# Substitutions at the interface of an antibody Fv and a Hyphomicrobiales transcriptional regulator

The antibody Fv covers a mixed surface on its target, a transcriptional regulator from Hyphomicrobiales: a short helix, neighbouring strands and the loops beside them. All structures and binding effects described here are computed, and none has been measured.

Target sequence: MPDLVSSGTDLAIRIARLKDSSLIARKLADNRRSLVASPAYLEKHGTPHSAGELAYHNCLPLCGVTHWTFLKAGVERSLRLRSRFSSTSIEGCHAACLAGAGIALLSDWNVADDLSSGRLMRVTLEDAEPETLAIWAVYPTSRLVPPKVRVFIDALLSALTEMKRSAR

Starting design: VH: EVQLVESGGGLVQPKGSLKLSCATSGFTFSDYAMHWVRQAPGKDLEWVARISDKKRNYATYYAASVKDRITISRDDSQSMLYLEMNSLRSEDTAMYYCVRVEPYFFVTVMGFWGQGTTLTVSS VL: EIQMTQTTSSLSASLGDRVTISCRASQDVGKFLNWYQQQPDGAVKLLIYYADKLESGVPSRFSGSGSGTDYSLTITNLEQEDIATYFCQQNRTSPLTFGGGTKLEIK

Co-folded model of the target and the binder:
Amino acid sequence: MPDLVSSGTDLAIRIARLKDSSLIARKLADNRRSLVASPAYLEKHGTPHSAGELAYHNCLPLCGVTHWTFLKAGVERSLRLRSRFSSTSIEGCHAACLAGAGIALLSDWNVADDLSSGRLMRVTLEDAEPETLAIWAVYPTSRLVPPKVRVFIDALLSALTEMKRSAR
Amino acid sequence: EVQLVESGGGLVQPKGSLKLSCATSGFTFSDYAMHWVRQAPGKDLEWVARISDKKRNYATYYAASVKDRITISRDDSQSMLYLEMNSLRSEDTAMYYCVRVEPYFFVTVMGFWGQGTTLTVSS
Amino acid sequence: EIQMTQTTSSLSASLGDRVTISCRASQDVGKFLNWYQQQPDGAVKLLIYYADKLESGVPSRFSGSGSGTDYSLTITNLEQEDIATYFCQQNRTSPLTFGGGTKLEIK
């Protein structure tokens, strides 16, 4: 789900590591992600303790994703995924994870209820953390942001702040 | 600098109980997962138990051979690792090692070993 | 669980020799394979991790190789202090398992 909202007024909401300097982009929030799996999957296949061990687990990536990026002390390293699974949607990855099919990398807000209820368990690696993404408001001009767009962005920031509190 | 010192071994009767200790120093103990590994006389090294660090909520893992008889625990404020052993059997006779996990990028390993303490279960 | 086999239990060699110690896993361990040295007094230290990575402070005359199910530890220019028992260990899956060891003696 990289594009969340797009309007006829040249505003887009994206989850990305946006680098296009020709567009005006405002960071709305961090998008923290966690490795998660069902208790049944982990009981049967074991809990990985390092990022390298994921190569021997059923990973559940979004279609077209061939690597997951991890960080340790500012240093980046990507794991190539050897998955028999892919889904065209995050909801498909989430559903497969709940069904015990493997380990997924999902946004914290997406799995908050599942973690609280115990339907999913967080897999916290000892050697590295998944890369954090961000949610961006992207618009094509730097000259003037219309007041209507500014009010919308401010309301969205408030909603994202509230959702972040709930995901804790 | 890093030190792991096991203690609490000795001679115990079958079905008895014993608590092994590992005093650690020279590092921030709460940042590290820990193992117990044992070796019966003339036998292979055998993994016994693992306890994760504070960030992984002290999750515990046990070898099937010792499950339900053995409890791994830690006291981060005292920098101590423990192995409580109940219903001891002759096959529990071994040298017991305290081991610190090294979380190298993309792998974790049993990187630092104590000198060991000997448990003997008499017949 | 994954069983680790070191078929040679004892090995004799001369000072200055090159020796190779073999280890076989019952299934692919994907280079999650470590080598340990156990001194006669029981002290254990890590030599090689991830099949071929040398642990800090270990002499460069030690090296590891292998993939899949077959792994080797090589010691070149054998020295007196290398009298020890050498164990392989897999850390791909729980339970973590060790080979039976290879005792190295100097003629």
């Amino acid at each position: 789900m990289p594009d969340l909202v797009s309007s006829g007024t040249d505003l887009a909401i994206r989850i990305a590591r946006l680098k296009d300097s020709s567009l005006i982009a405002r960071k709305l929030a961090d998008n923290r992600r966690s490795l998660v799996a069902s208790p049944a999957y982990l009981e049967k296949h074991g809990t990985p303790h390092s990022a390298g061990e994921l190569a021997y687990h059923n990973c559940l990536p979004l279609c077209g994703v061939t690597h997951w990026t991890f960080l340790k002390a500012g240093v980046e390293r990507s794991l190539r995924l050897r998955s028999r699974f892919s889904s065209t949607s995050i909801e498909g990855c989430h559903a497969a994870c709940l069904a015990g099919a493997g380990i997924a990398l999902l946004s914290d807000w997406n799995v908050a209820d599942d973690l609280s209820s115990g339907r999913l368990m967080r897999v916290t690696l000892e050697d590295a953390e998944p890369e954090t993404l961000a949610i961006w408001a992207v618009y094509p001009t730097s000259r003037l942001v219309p007041p209507k767009v500014r009010v919308f962005i401010d309301a969205l920031l408030s909603a994202l702040t509230e959702m972040k509190r709930s995901a804790r | 600098e890093v030190q792991l010192v096991e203690s609490g071994g000795g001679l115990v009767q079958p079905k008895g109980s014993l608590k092994l200790s590992c005093a650690t120093s020279g590092f921030t103990f709460s940042d590290y997962a820990m193992h117990w590994v044992r070796q019966a006389p003339g036998k292979d090294l055998e993994w016994v138990a693992r306890i994760s660090d504070k960030k992984r909520n002290y999750a515990t893992y046990y070898a099937a051979s010792v499950k339900d008889r053995i409890t791994i625990s830690r006291d981060d404020s005292q920098s101590m690792l423990y192995l409580e052993m109940n219903s001891l059997r002759s096959e529990d006779t071994a040298m017991y090692y305290c081991v610190r996990v090294e979380p190298y990028f993309f792998v974790t390993v049993m990187g630092f070993w104590g000198q060991g303490t000997t448990l003997t279960v008499s017949s | 669980e994954i069983q680790m086999t070191q078929t040679t239990s004892s090995l004799s060699a001369s000072l200055g020799d090159r020796v190779t110690i073999s280890c076989r896993a019952s299934q692919d361990v994907g280079k999650f394979l470590n080598w340990y040295q156990q001194q006669p007094d029981g002290a254990v230290k890590l030599l090689i991790y991830y099949a071929d990575k040398l642990e800090s402070g270990v002499p460069s005359r030690f090296s590891g190789s292998g993939s899949g199910t077959d792994y080797s530890l090589t010691i070149t220019n054998l020295e007196q202090e290398d009298i020890a028992t050498y164990f392989c260990q897999q850390n791909r899956t729980s339970p973590l398992t060790f080979g039976g060891g290879t005792k190295l003696e100097i003629k």

Binder residues carry the label HC (heavy chain) or LC (light chain), and unlabelled residues belong to the target. Numbering is sequential along each chain.

At the start, CDR-H3 lays HC F105 against the strand residues L71, K72 and R77, while HC F106 sits between the strands and the helix. HC R50 and HC R56 in CDR-H2 meet the loop bearing E126, and the light chain covers the helix around Y56. Each step is made from, and compared with, the best design so far, called the working design.

## 1. HC Y104F/F106Y

HC Y104F/F106Y sends computed binding sharply down. In CDR-H3, HC Y104 only grazes K72 and D127, whereas HC F106 nestles among A51, G52, F70 and R77 to L79. An added hydroxyl may suit that partly hydrophobic site poorly, but the variant has no reliable pose, and neither substitution is tested alone.

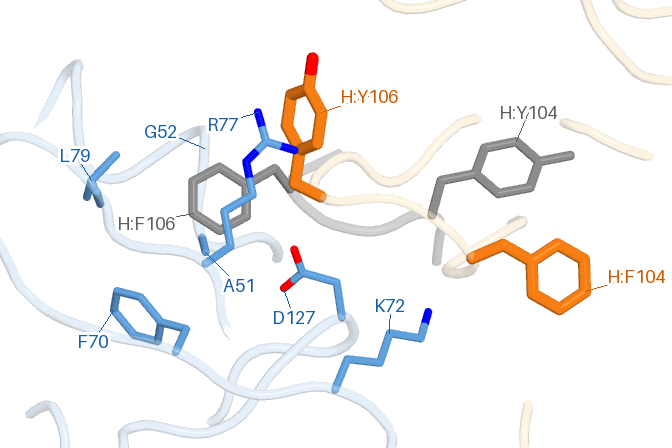
HC Y104F/F106Y is overlaid on the earlier pose near F70, K72 and L79, with old side chains gray, new ones orange and target residues blue. Throughout, dashed lines are the polar contacts of just the one model drawn; the discussion ignores those that don't recur across predictions.

## 2. HC R50H/LC F32M

HC R50H/LC F32M comes out far behind in the prediction. HC R50 lies against H49 and forms a salt bridge with E126, while LC F32 in CDR-L1 covers G52, E53 and Y56. Histidine, shorter and mostly neutral, probably cannot keep the bridge, although the new complex is too uncertain to confirm this.

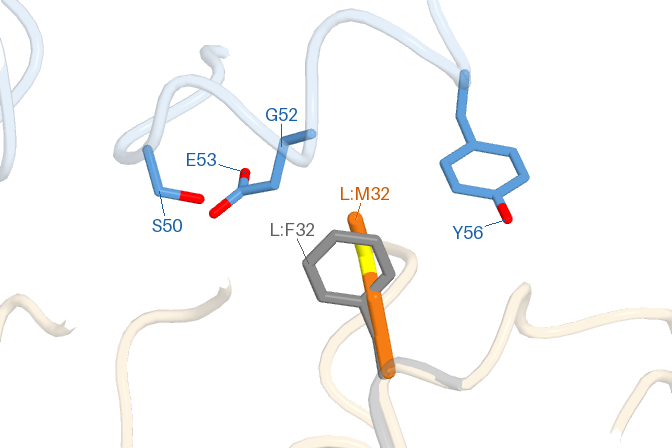
LC F32M is superimposed on the earlier pose beside G52, E53 and Y56.

## 3. HC P103E/F106L

With HC P103E/F106L, the Fv is expected to be a much weaker binder. HC P103 rests on E126 and D127, and its backbone hydrogen-bonds to K72. No dependable pose emerges, but glutamate would bring negative charge near these acids and loosen CDR-H3, while leucine would fill less of the HC F106 site.

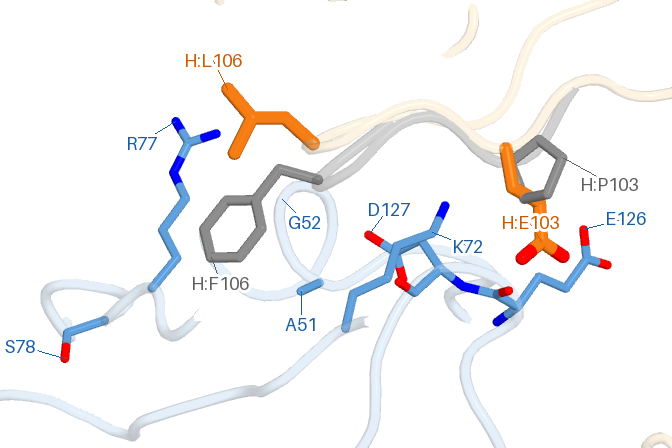
HC P103E/F106L is placed on the earlier pose among A51, K72, R77, E126 and D127.

## 4. HC T108L/LC R92V

HC T108L/LC R92V is predicted to stabilize the complex and becomes the working design. In CDR-H3, HC T108 touches only E126, whereas leucine also reaches H49 and S50. In CDR-L3, LC V92 keeps the arginine's contact with Y56.

Elsewhere, the backbones of LC D28 and LC V29 gain hydrogen bonds to Y56, and HC F105 reaches F70. HC F106 loses its backbone bond to S50, and LC F32 leaves E53. Fuller packing by leucine and a closer fit around Y56 are both plausible causes, so the credit cannot be divided.

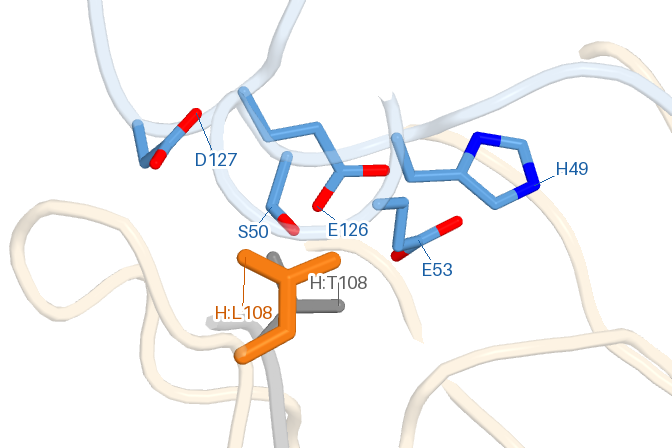
HC T108L is shown with H49, S50 and E126.

## 5. LC G30S

LC G30S underperforms in silico. This CDR-L1 position keeps its backbone hydrogen bond to Y56, and serine adds another through its side chain. The contacts do not explain the decline, though the loop may prefer the conformational freedom of glycine.

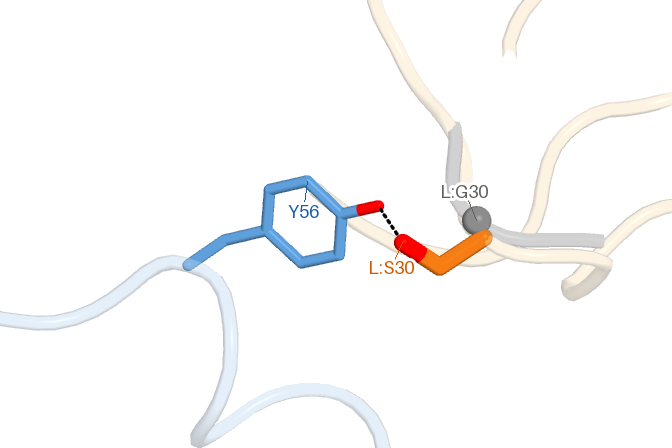
LC G30S appears next to Y56.

## 6. HC R56I

Computed binding goes down with HC R56I. Isoleucine still lies against T124 and E126, but cannot reproduce the arginine's hydrogen bond to the L125 backbone. The contact of HC P103 with E126 and the bond from LC D28 to Y56 also disappear. A long, positive hydrogen-bond donor seems to suit this acidic loop better than a branched hydrocarbon.

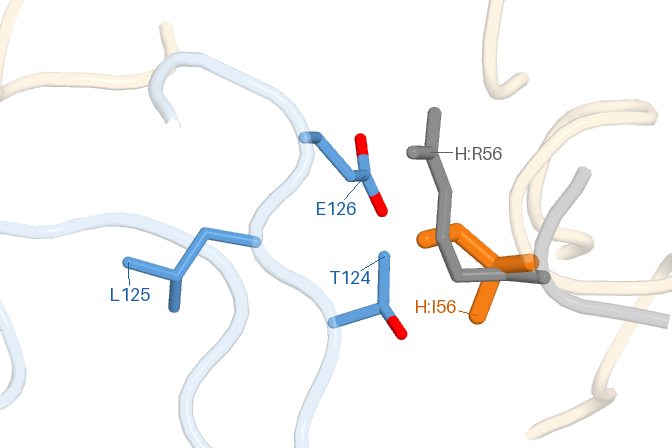
HC R56I is drawn alongside T124, L125 and E126.

## 7. HC F105I/F106L

HC F105I/F106L is predicted to destabilize the complex. HC I105 holds on to L71, K72, V75 and R77 and adds a backbone hydrogen bond to R77, but gives up F70, E76 and A128. HC L106 loses S78 and the backbone bond with G52.

HC V107 and HC L108 gain contacts with D127, while other losses include the bond from HC P103 to K72 and a salt bridge from HC K55 to E129. The smaller aliphatic side chains appear to cover the strands less well than the rings.

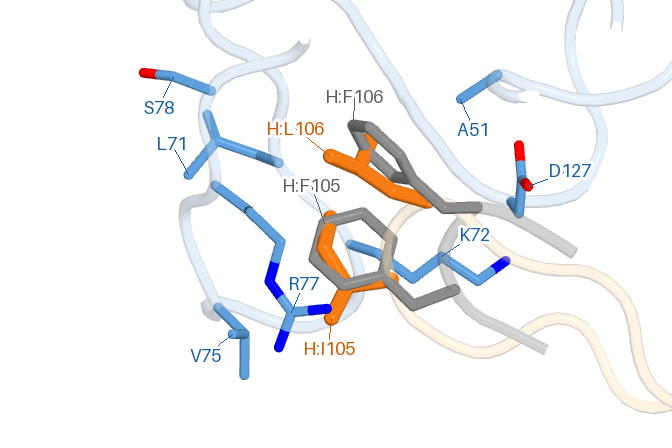
HC F105I/F106L is shown among A51, L71, K72, R77 and D127.

## 8. HC F105H

HC F105H falls far behind in the prediction. Of the broad patch that phenylalanine covers, histidine retains only K72 and V75, and HC P103 again loses its bond to K72. New contacts from neighbouring CDR-H3 residues to D127 and A128 do not compensate. The site apparently needs hydrophobic bulk, which a smaller, polar ring lacks.

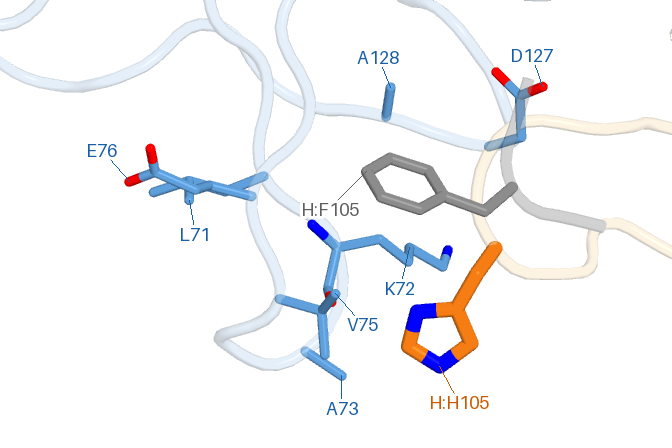
HC F105H appears with L71, K72, V75, E76 and A128.

## 9. HC A33W

HC A33W underperforms by a wide margin in silico. The CDR-H1 alanine scarcely reaches E126, whereas tryptophan presses against both H49 and E126. HC R50 loses those same partners and pairs with E53 instead. Although HC R56 gains a salt bridge to E126, HC D53 now lies close to that like charge, and HC K55 loses E129. The large ring seems to win its contacts by disrupting a favorable charge network.

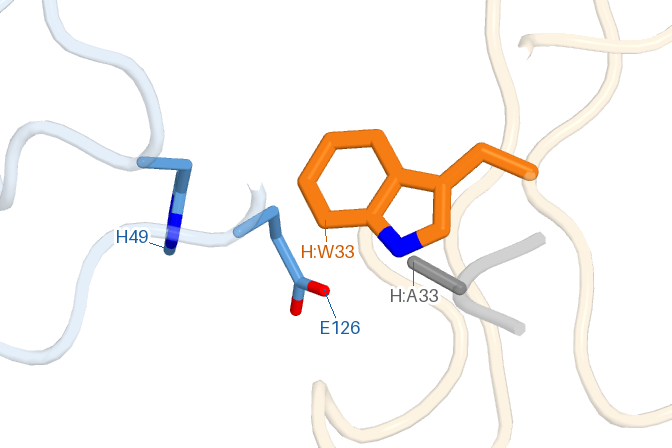
HC A33W is drawn beside H49 and E126.

## 10. HC L108D/LC G30P

A much weaker binder is expected from HC L108D/LC G30P. Aspartate would replace the leucine's packing against H49, S50 and E126 with a negative charge beside an acid. Proline removes a backbone NH and restricts CDR-L1 where it bonds to Y56. Either could be responsible, and the variant cannot be placed with confidence.

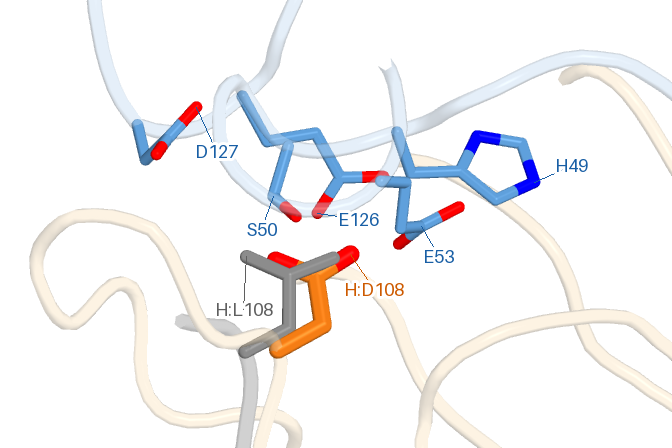
HC L108D is overlaid on the earlier pose near H49, S50, E126 and D127.

## 11. HC R50Q/L108V

Computed binding drops steeply with HC R50Q/L108V. Both original residues touch H49 and E126. Glutamine lacks the charge for a salt bridge, and valine is shorter than leucine, so the pair probably weakens one patch twice over. The prediction offers no trustworthy geometry to check this against.

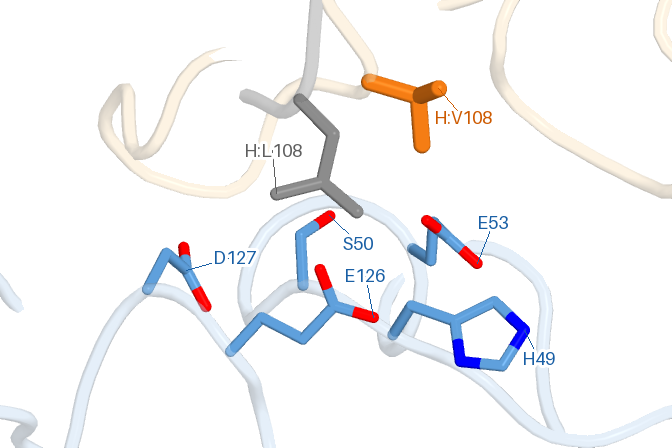
HC L108V is superimposed on the earlier pose beside H49, S50 and E126.

## 12. LC F32L

LC F32L outperforms the working design in silico and is carried forward. By this stage the phenylalanine touches only G52, whereas leucine meets G52, E53 and Y56. HC F106 recovers its backbone bond to S50 and LC Y50 settles against R77, although HC Y61 loses T47. The smaller, nonplanar side chain probably follows the helix surface more closely.

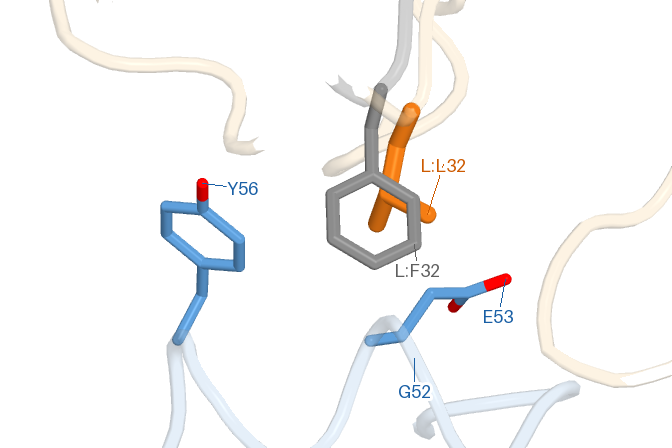
LC F32L is shown with G52, E53 and Y56.

## 13. HC R50N/LC N91H

HC R50N/LC N91H is predicted to destabilize the complex severely. LC N91 in CDR-L3 only brushes E53, while HC R50 still holds H49 and E126. Loss of the salt bridge is again a likely cause, but the binding mode is unresolved, and the larger histidine may contribute.

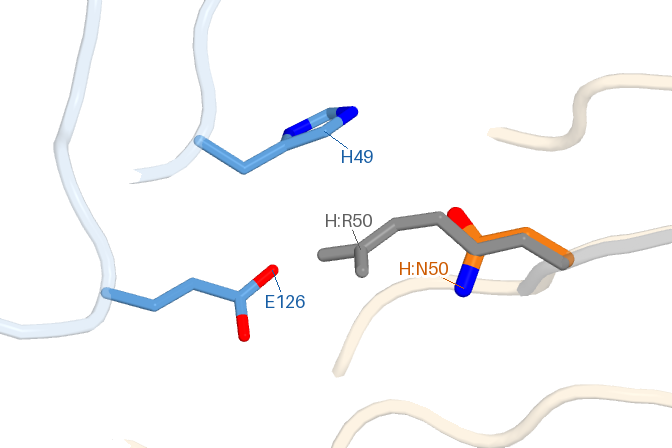
HC R50N is placed on the earlier pose near H49 and E126.

## 14. HC L108F

HC L108F comes out far behind in the prediction. Leucine fits against H49, S50 and E126, and a larger, rigid ring may crowd that space. This single substitution accounts for the decline, but without a credible pose the crowding remains an inference.

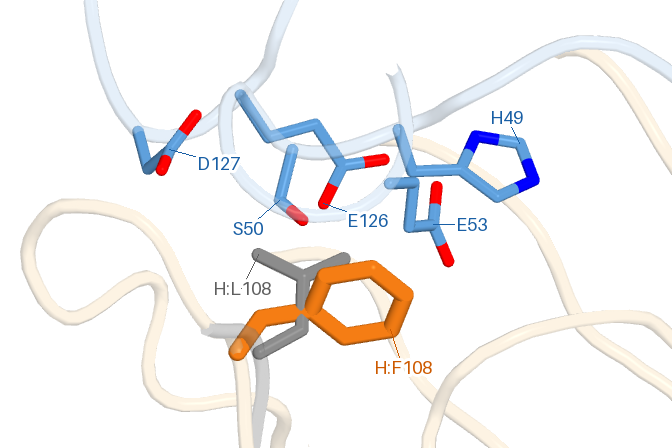
HC L108F is overlaid on the earlier pose among H49, S50, E53 and E126.

## The final design and what the predictions favor

The best design combines HC T108L with LC F32L/R92V. It is expected to be a much stronger binder than the starting Fv, and its interface is predicted with confidence.

Final sequence: VH: EVQLVESGGGLVQPKGSLKLSCATSGFTFSDYAMHWVRQAPGKDLEWVARISDKKRNYATYYAASVKDRITISRDDSQSMLYLEMNSLRSEDTAMYYCVRVEPYFFVLVMGFWGQGTTLTVSS VL: EIQMTQTTSSLSASLGDRVTISCRASQDVGKLLNWYQQQPDGAVKLLIYYADKLESGVPSRFSGSGSGTDYSLTITNLEQEDIATYFCQQNVTSPLTFGGGTKLEIK

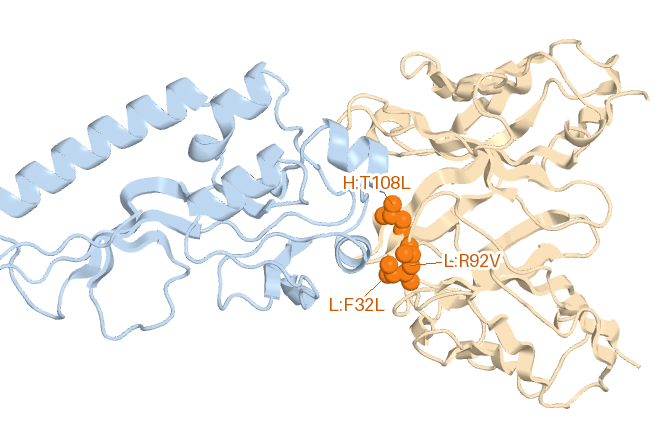
The final complex shows the target in pale blue and the binder in pale orange, with side chains that differ from the start as orange spheres.

Against the strands, the predictions favor phenylalanine at HC 105 and HC 106, although only HC 105 is tested alone. Around H49 and the acidic E126 loop, they favor arginine at HC 50 and HC 56, leucine at HC 108 and proline at HC 103, with a small residue at HC 33 to leave room. The evidence for HC 50 and HC 103 comes only from paired substitutions.

On the helix, the preferred arrangement has leucine at LC 32, glycine at LC 30 and a CDR-L1 backbone that hydrogen-bonds to Y56. Valine at LC 92 fits this arrangement, though its own contribution is unknown.

The predictions disfavor acidic side chains near E126 and D127, large rings at HC 33 or HC 108, and smaller or more polar replacements for the two phenylalanines on the strands. Added contacts alone do not ensure higher computed binding, particularly when they displace an existing salt bridge.